# Shaping a nanobody against a Spirosoma DUF4304 protein

The target is a DUF4304 domain-containing protein from Spirosoma telluris, possibly one domain of it: MNSGNKFKWVYQSLEKVLRPFGYCTGRKGFWIKNTSNSCLLIEFRKPFYGGIDGKFTIVISVYYKTEGEVVDLKNMSFDRGHILNFGVRMLSDVPIDIESLMDMNSLVDFNERERSVETLLVSYVAPMLEKMDTISGLVEILNEQHNLKYHITTPLQNMIHNEGYSLDFD

The binder begins as this nanobody: QVQLQESGGGLVQAGGSLRLSCAASGYEFFIFDMGWYRQAPGKEREFVAAIDIEGDTYYADSVKGRFTISRDNAKNTVYLQMNSLKPEDTAVYYCAAATLFEERFKYWGQGTQVTVSS

In silico complex, binder last:
């Protein structure tokens, strides 16, 4: 019945704050918004491998649709598609100490942690994803978030170039 | 399809060092969480180390301070630097990978033998 864990509040917070932005849960820990342009995914991730205690992250993925593409989330392949994929720790210029926030062993007060996760999502992540729904918006974000340009798949890089944009890669 | 190939195993004296490599192919390497597991004869496969897509690293208690995991996305390779080796580190070491939607390591290499002699 009550199988509670120290991360239960994260699921509750994400569900609460993402629903107004049009995200629906497909399975536990995943929130999906399917638009005419893209599939926007937000995942609560705690590492499933050993050697970790109390760390978690929020992983963001955007799948960009080609013209007329019908997306089947059950059979979606994230290894050959037009994908941006990154974790929130990679964001720059966010006035929140994300590293401490995503480690339950840090000295962050619980109520402050809960509020800060919700602020991160409502004030920074969700608005950024609304902008990234289109390729033009994606390019604007990549110009501001330097770490993210290395987290796009080769097909997405090609799509960006075919739309007339140029990204500088090593 | 994702393929993982380990290298760098061998025989080494206690107190010595080895560097394992795992080359990945057939996929966009940057989206993988990468890990190392090991299996000694007659024992269950056990976690050694992992590095996620954000670059954060994770270690089993038995190897903390002695082993370092790293990744080079330009070379599609993950490394395990193993220092201060002990006979109990003797095992077959396996590289593993997981991507989006996965709650377990899905892709595995063939393994490389590490033998630490006293």
């Amino acid at each position: 019945m009550n199988s509670g864990n120290k991360f239960k509040w994260v699921y509750q917070s994400l569900e609460k704050v993402l629903r107004p932005f049009g995200y629906c849960t497909g399975r536990k820990g995943f929130w999906i918004k399917n638009t005419s342009n893209s599939c926007l995914l937000i995942e609560f991730r705690k590492p499933f491998y050993g050697g970790i205690d109390g760390k978690f992250t929020i992983v963001i993925s955007v799948y960009y649709k080609t013209e007329g593409e019908v997306v089947d989330l059950k059979n979606m392949s994230f290894d050959r598609g037009h994908i941006l994929n990154f974790g929130v720790r990679m964001l720059s210029d966010v006035p929140i100490d994300i590293e401490s926030l995503m480690d339950m062993n840090s000295l962050v007060d619980f109520n402050e942690r809960e509020r800060s996760v919700e602020t991160l999502l409502v004030s920074y992540v969700a608005p950024m994803l609304e902008k990234m729904d289109t390729i033009s918006g994606l390019v604007e974000i990549l110009n501001e978030q330097h770490n993210l340009k290395y987290h796009i798949t080769t097909p997405l890089q090609n799509m960006i170039h075919n739309e007339g944009y140029s990204l500088d890669f090593d | 399809q994702v393929q993982l190939q380990e290298s760098g195993g061998g025989l080494v004296q206690a107190g010595g060092s080895l560097r394992l490599s795992c080359a990945a192919s057939g996929y966009e390497f940057f989206i993988f969480d990468m890990g190392w597991y090991r299996q000694a004869p007659g024992k269950e496969r056990e976690f050694v180390a992992a590095i996620d897509i954000e670059g954060d690293t994770y270690y089993a208690d038995s190897v903390k301070g002695r082993f370092t995991i790293s990744r080079d996305n330009a070379k599609n390779t993950v490394y395990l630097q193993m220092n201060s080796l002990k006979p109990e580190d003797t095992a077959v070491y396996y590289c593993a990978a997981a991507t989006l939607f996965e709650e377990r390591f899905k892709y595995w290499g063939q393994g490389t033998q590490v033998t630490v002699s006293s």

The target's site includes strands carrying E43, R45 and N85, loops around Y49, F78 and H151, and a helix bearing R89. The nanobody meets it with its three binding loops, CDR1, CDR2 and CDR3, and a little framework. Numbering runs sequentially along each chain rather than by an antibody scheme.

Every structure and outcome here is a computer prediction, with no assay behind it. Each mutant is made from the baseline, the best design so far, and its swaps are kept only if it improves on that baseline.

## CDR2 and CDR3

Problem: What happens with I53V in CDR2 and L100D in CDR3?

Solution: The result is a large predicted loss. The binder's I53 rests on the target's V59 and F86, and its L100 on the target's F78. Neither replacement keeps those contacts. A shorter side chain and a charge on a previously greasy surface could each contribute.

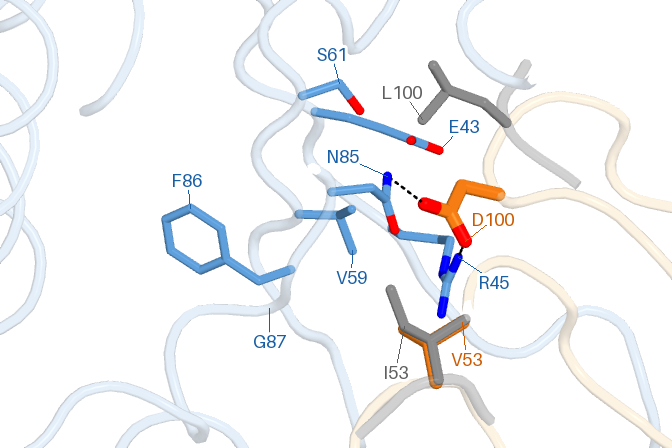
I53V and L100D near the target's R45, V59 and F86, with old side chains gray, new ones orange and target residues blue. The close-ups each come from a single predicted structure, whose polar contacts are dashed; some don't hold up in repeat predictions, and the text doesn't count them.

Problem: How does the binder respond to E54D in CDR2 with F101N in CDR3?

Solution: It is predicted to bind far more weakly. D54 keeps the salt bridge to the target's R89, but loses glutamate's hydrogen bonds to the V88 and R89 backbone and its contact with M90. N101 no longer lies against the target's R27 and L41. Lost reach and lost hydrophobic surface are both plausible causes.

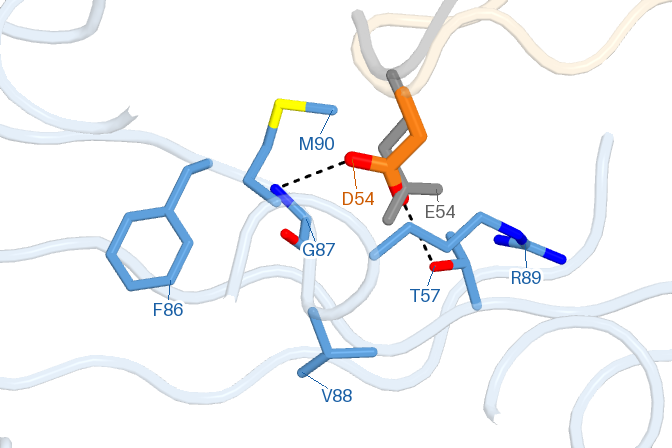
E54D beside the target's T57, G87, V88, R89 and M90.

Problem: What comes of Y59H in CDR2 and A98I in CDR3?

Solution: This mutant underperforms in silico. Position 59 only grazes the target's G51 either way, and I98 meets the target's F48 just as alanine does. The binder even adds hydrogen bonds elsewhere, so the contacts do not explain the decline.

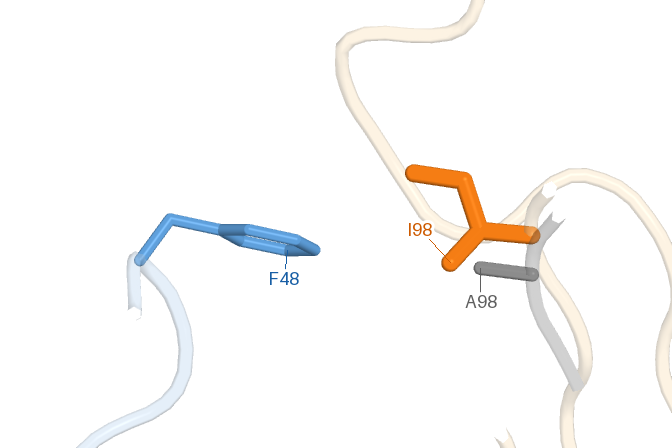
A98I next to the target's F48.

## CDR1 and the target's H151 loop

Problem: Where do Y27I and F30S, both in CDR1, leave the design?

Solution: They make it a poorer predicted binder. The binder's Y27 leans on the target's F78 and D79, while its F30 covers the target's H151, I152 and T153. I27 finds no lasting partner and S30 only brushes the loop, so the loss probably reflects thinner packing at one or both positions.

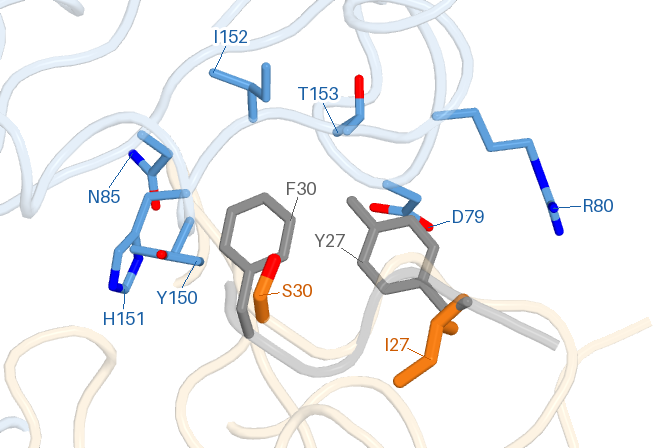
Y27I and F30S with the target's D79 and Y150 to T153.

Problem: What about F30I in CDR1 with E103R in CDR3?

Solution: Predicted binding is about the same. Isoleucine covers the same stretch of the target as the ring does. R103 reaches the target's E43 for a salt bridge and hydrogen-bonds to the F44 backbone, but also crowds the target's positive R45. That repulsion may offset the new attraction.

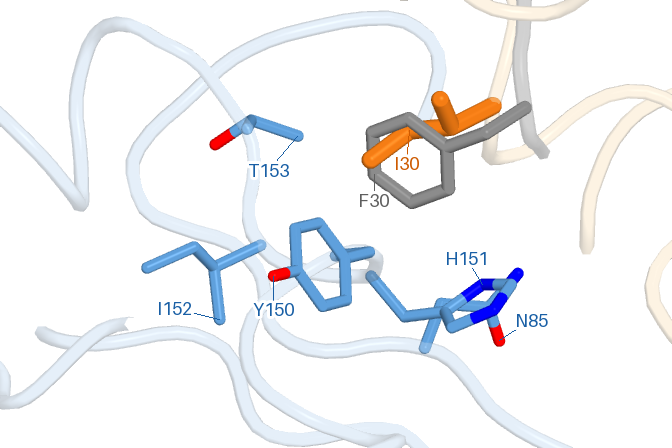
F30I against the target's H151, I152 and T153.

Problem: How do Y59D in CDR2 and L100G in CDR3 fare?

Solution: The mutant holds level in silico. Position 59 has little contact to lose, while glycine gives up leucine's contact with the target's F78. Leucine therefore looks dispensable here, suggesting that the I53V and L100D loss owes more to the added charge or to position 53.

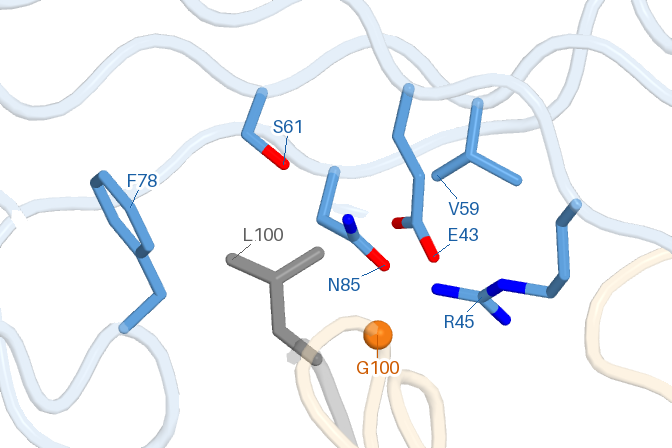
L100G among the target's E43, R45 and F78.

Problem: What follows from Y27L and F30N in CDR1?

Solution: The pair brings a predicted loss. Like isoleucine, L27 loses hold of the target's F78 and D79. N30 trades nonpolar packing for hydrogen bonds to the backbone of the target's Y150 and I152. Both mutants lacking Y27 fall behind, but both also make position 30 polar, so the causes remain entangled.

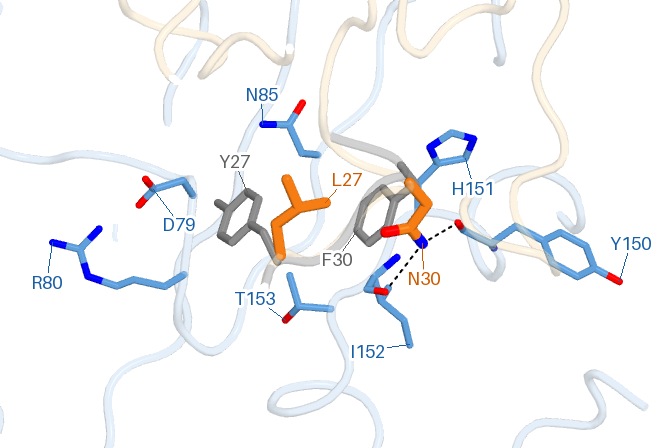
Y27L and F30N near the target's D79, Y150 and I152.

Problem: Does F30V in CDR1 with D56S in CDR2 change the picture?

Solution: There is no real predicted change. Valine keeps only the target's H151 from the ring's footprint. S56 gives up a salt bridge with the target's R89, but also removes a negative charge close to the target's E99. These effects may cancel.

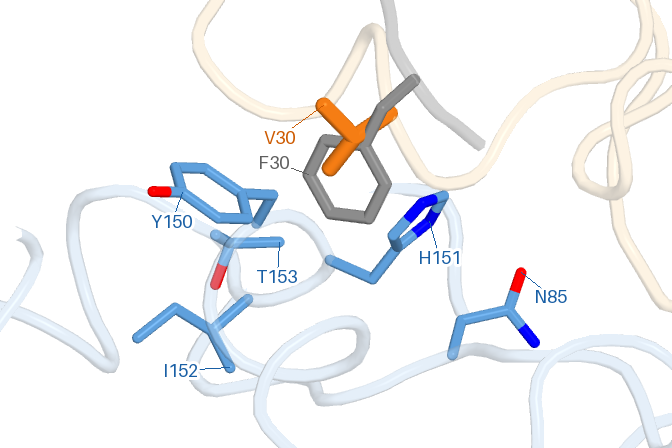
F30V facing the target's H151, I152 and T153.

## Around the target's E43 and R45

Problem: What is the effect of F101M and R104F in CDR3?

Solution: This is about as good a predicted binder as the baseline. M101 keeps the backbone hydrogen bond to the target's R27 and still rests on the target's R27 and F30, though it lets go of L41 and F78. A flexible hydrophobe seems an adequate substitute for the ring. Position 104 hardly meets the target in either form.

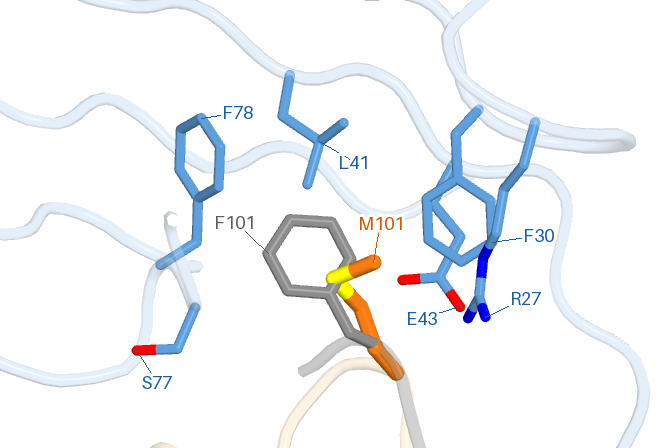
F101M with the target's R27, F30, L41 and F78.

Problem: How does I31L in CDR1 combine with E103K in CDR3?

Solution: The mutant outperforms in silico and becomes the baseline. L31 sits on the target's N85, as isoleucine does. The binder's E103 only skims the target's F48, whereas K103 forms a salt bridge with the target's E43, without the close approach to R45 seen for arginine. That pairing is an appealing explanation, although I31L may share the credit.

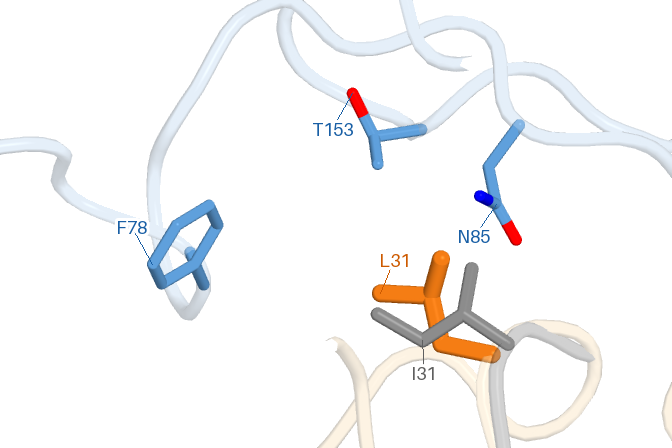
I31L beside the target's F78, N85 and T153.

Problem: What do F30I in CDR1 and K103S in CDR3 do to this baseline?

Solution: The mutant is predicted to bind more weakly. I30 preserves the contacts with the target's H151, I152 and T153, but serine has neither the length nor the charge to pair with the target's E43. The missing salt bridge is the likelier cause.

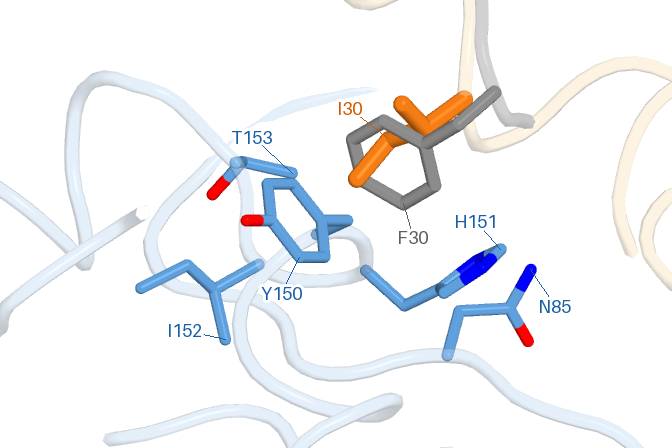
F30I alongside the target's H151, I152 and T153.

Problem: How do F30L and D33N in CDR1 turn out?

Solution: They give a far poorer predicted binder. The binder's D33 makes a salt bridge with the target's R45 and hydrogen-bonds to its Y49. Asparagine, similar in shape but neutral, loses both. L30 slips off the target's I152, but valine does too in a mutant that holds level, which points toward the lost charge at 33.

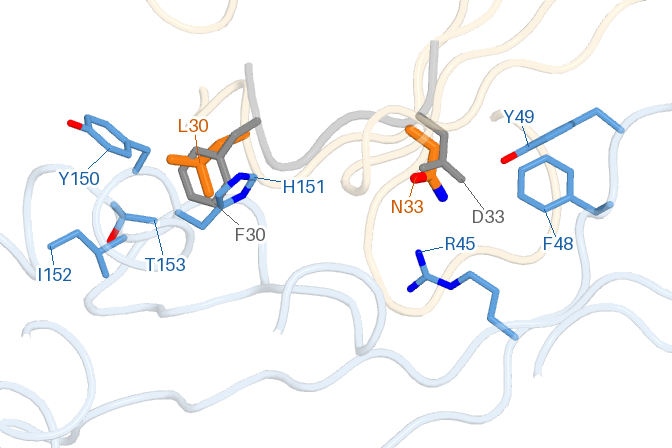
F30L and D33N with the target's R45, Y49 and H151 to T153.

## CDR2 and the target's Y49 and R89

Problem: What results from F29L in CDR1 and D56S in CDR2?

Solution: This is a predicted gain, and both swaps carry forward. Position 29 has no stable target contact before or after. S56 surrenders salt bridges with the target's K55 and R89 while relieving the like-charge encounter with its E99. Elsewhere, the binder's Y27 gains a hydrogen bond to the target's R80. Since D56S brings no gain alongside F30V, an indirect effect of L29 on loop shape may matter too.

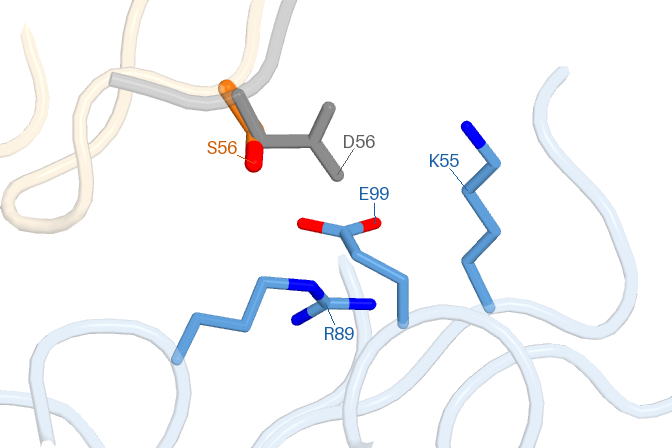
D56S among the target's K55, R89 and E99.

Problem: What happens when CDR2 takes A50P and Y58K?

Solution: The prediction is essentially unchanged. Proline stays against the target's Y49, as alanine does. K58 leaves the target's P47 and Y49 and lies along G51 and I52, and the binder's framework F47 loses its hold on that loop. This edge of the interface appears to tolerate some rearrangement.

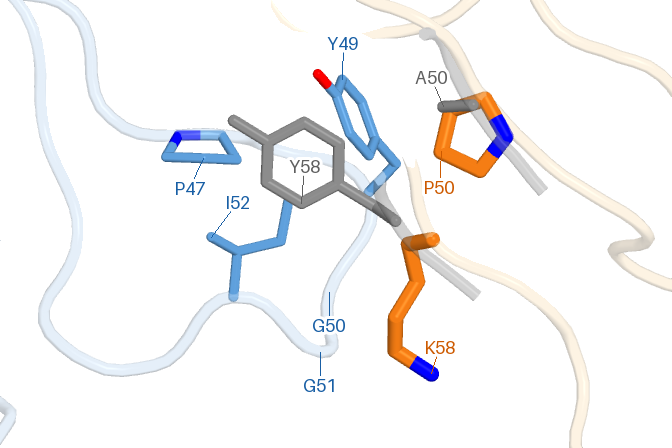
A50P and Y58K along the target's P47 to I52 loop.

Problem: How does E54L in CDR2 fare with R104Y in CDR3?

Solution: It underperforms badly in silico. Leucine still touches the target's G87 and M90, but cannot hydrogen-bond to T57 or the backbone, or pair with R89. Position 104 remains peripheral, and an aromatic there is tolerated in the R104F mutant. Losing the carboxylate at 54 is therefore the probable cause.

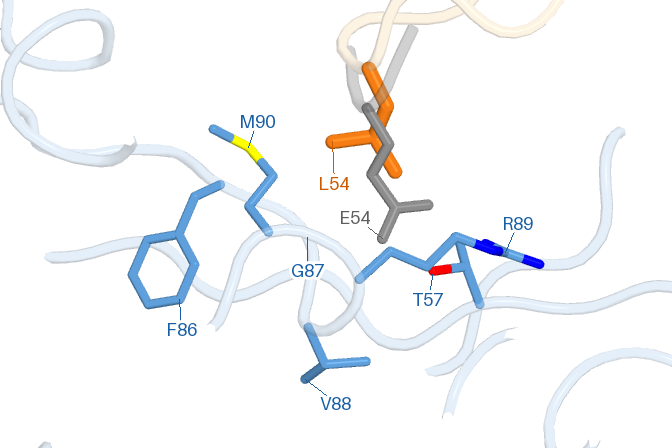
E54L beside the target's T57, G87, R89 and M90.

Problem: What do D52W and Y58I bring to CDR2?

Solution: They bring a predicted loss. D52 scarcely meets the target, whereas tryptophan spreads across the target's P47, Y49 and K55 to T57, and hydrogen-bonds to Y49. I58 keeps tyrosine's partners. The contacts offer no clear reason for the result, a reminder that a larger footprint need not fit better.

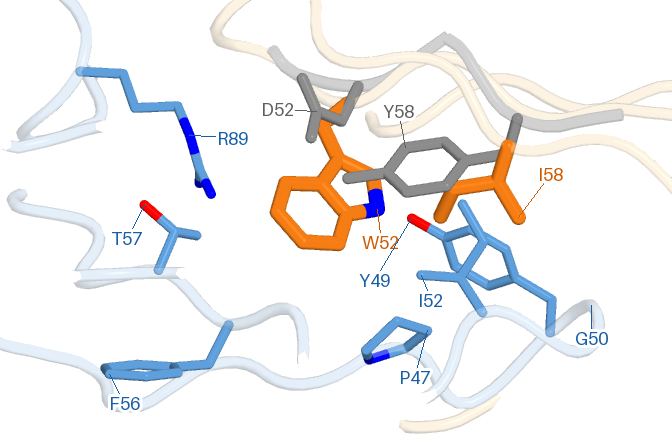
D52W and Y58I near the target's P47, Y49, F56 and T57.

## CDR1 between the target's N85 and T153

Problem: Where does F30Y in CDR1 with Y58L in CDR2 land?

Solution: This mutant is a poorer predicted binder. Y30 shifts from the target's T153 toward Y150 and hydrogen-bonds to the I152 backbone, while L58 moves off the target's P47. The binder's Y27 and E28 also lose contacts with the target's R80 and T154, respectively. The hydroxyl may unsettle CDR1, but Y58L could contribute.

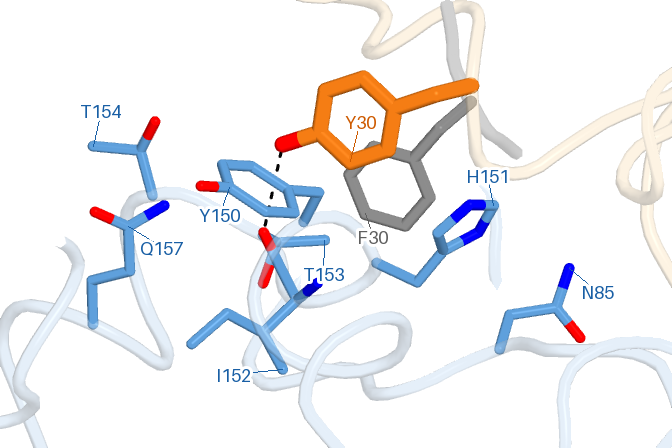
F30Y against the target's Y150 to T154.

Problem: What comes of F30I and F32M in CDR1?

Solution: The mutant is predicted to bind more tightly, and both swaps are kept. I30 retains the packing on the target's H151, I152 and T153 and adds a hydrogen bond from its backbone to the target's N85. Position 32 has no persistent target contact either way. Because the other F30I mutants show no gain, M32 may help by changing how the loop sits.

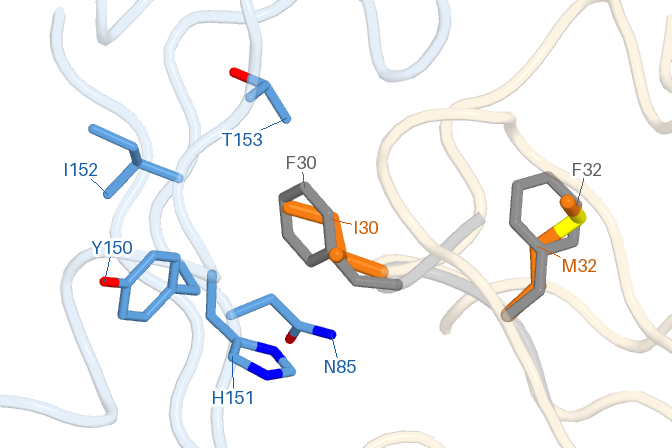
F30I between the target's N85 and H151 to T153.

## What the target asks of a binder

The best design carries F29L, F30I, I31L, F32M, D56S and E103K: QVQLQESGGGLVQAGGSLRLSCAASGYELILMDMGWYRQAPGKEREFVAAIDIEGSTYYADSVKGRFTISRDNAKNTVYLQMNSLKPEDTAVYYCAAATLFEKRFKYWGQGTQVTVSS

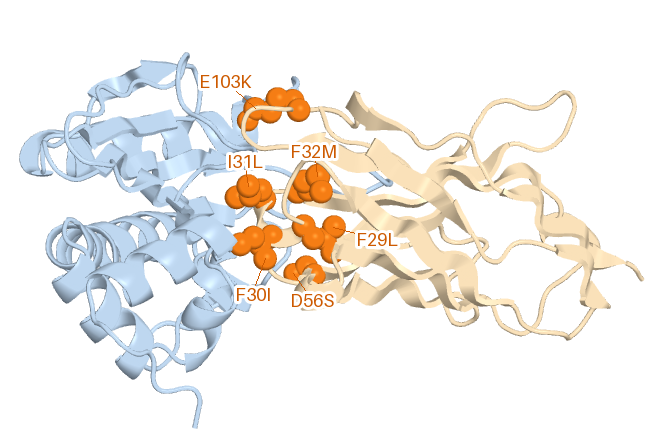
The whole final complex, with the target pale blue, the binder pale orange and side chains that differ from the start as orange spheres.

This design is a far better predicted binder than the start, with a confidently modelled interface. Swaps always come in pairs here, so lessons about single positions are inferences.

The predictions favor well-placed charges: binder D33 against the target's R45, K103 against its E43, and E54 reaching R89, T57 and the nearby backbone. Serine can replace the acid at binder position 56, which faces mixed charges.

They also favor nonpolar packing around those anchors. That means isoleucine or phenylalanine at binder position 30 on the H151 loop, leucine at 31 on N85, Y27 on F78, I53 on V59 and F86, and phenylalanine or methionine at 101 on the target's R27 and F30. The binder's E28 holds the target's T154 and its F105 covers F48 and Y49, though neither is varied here.

The predictions argue against neutralizing 33 or 103, shortening or neutralizing 54, putting polar side chains at 30 or 101, and placing an acid at 100. Extra bulk at 52 or 98 and aliphatic replacements for Y27 or Y58 also appear only in mutants with a predicted loss.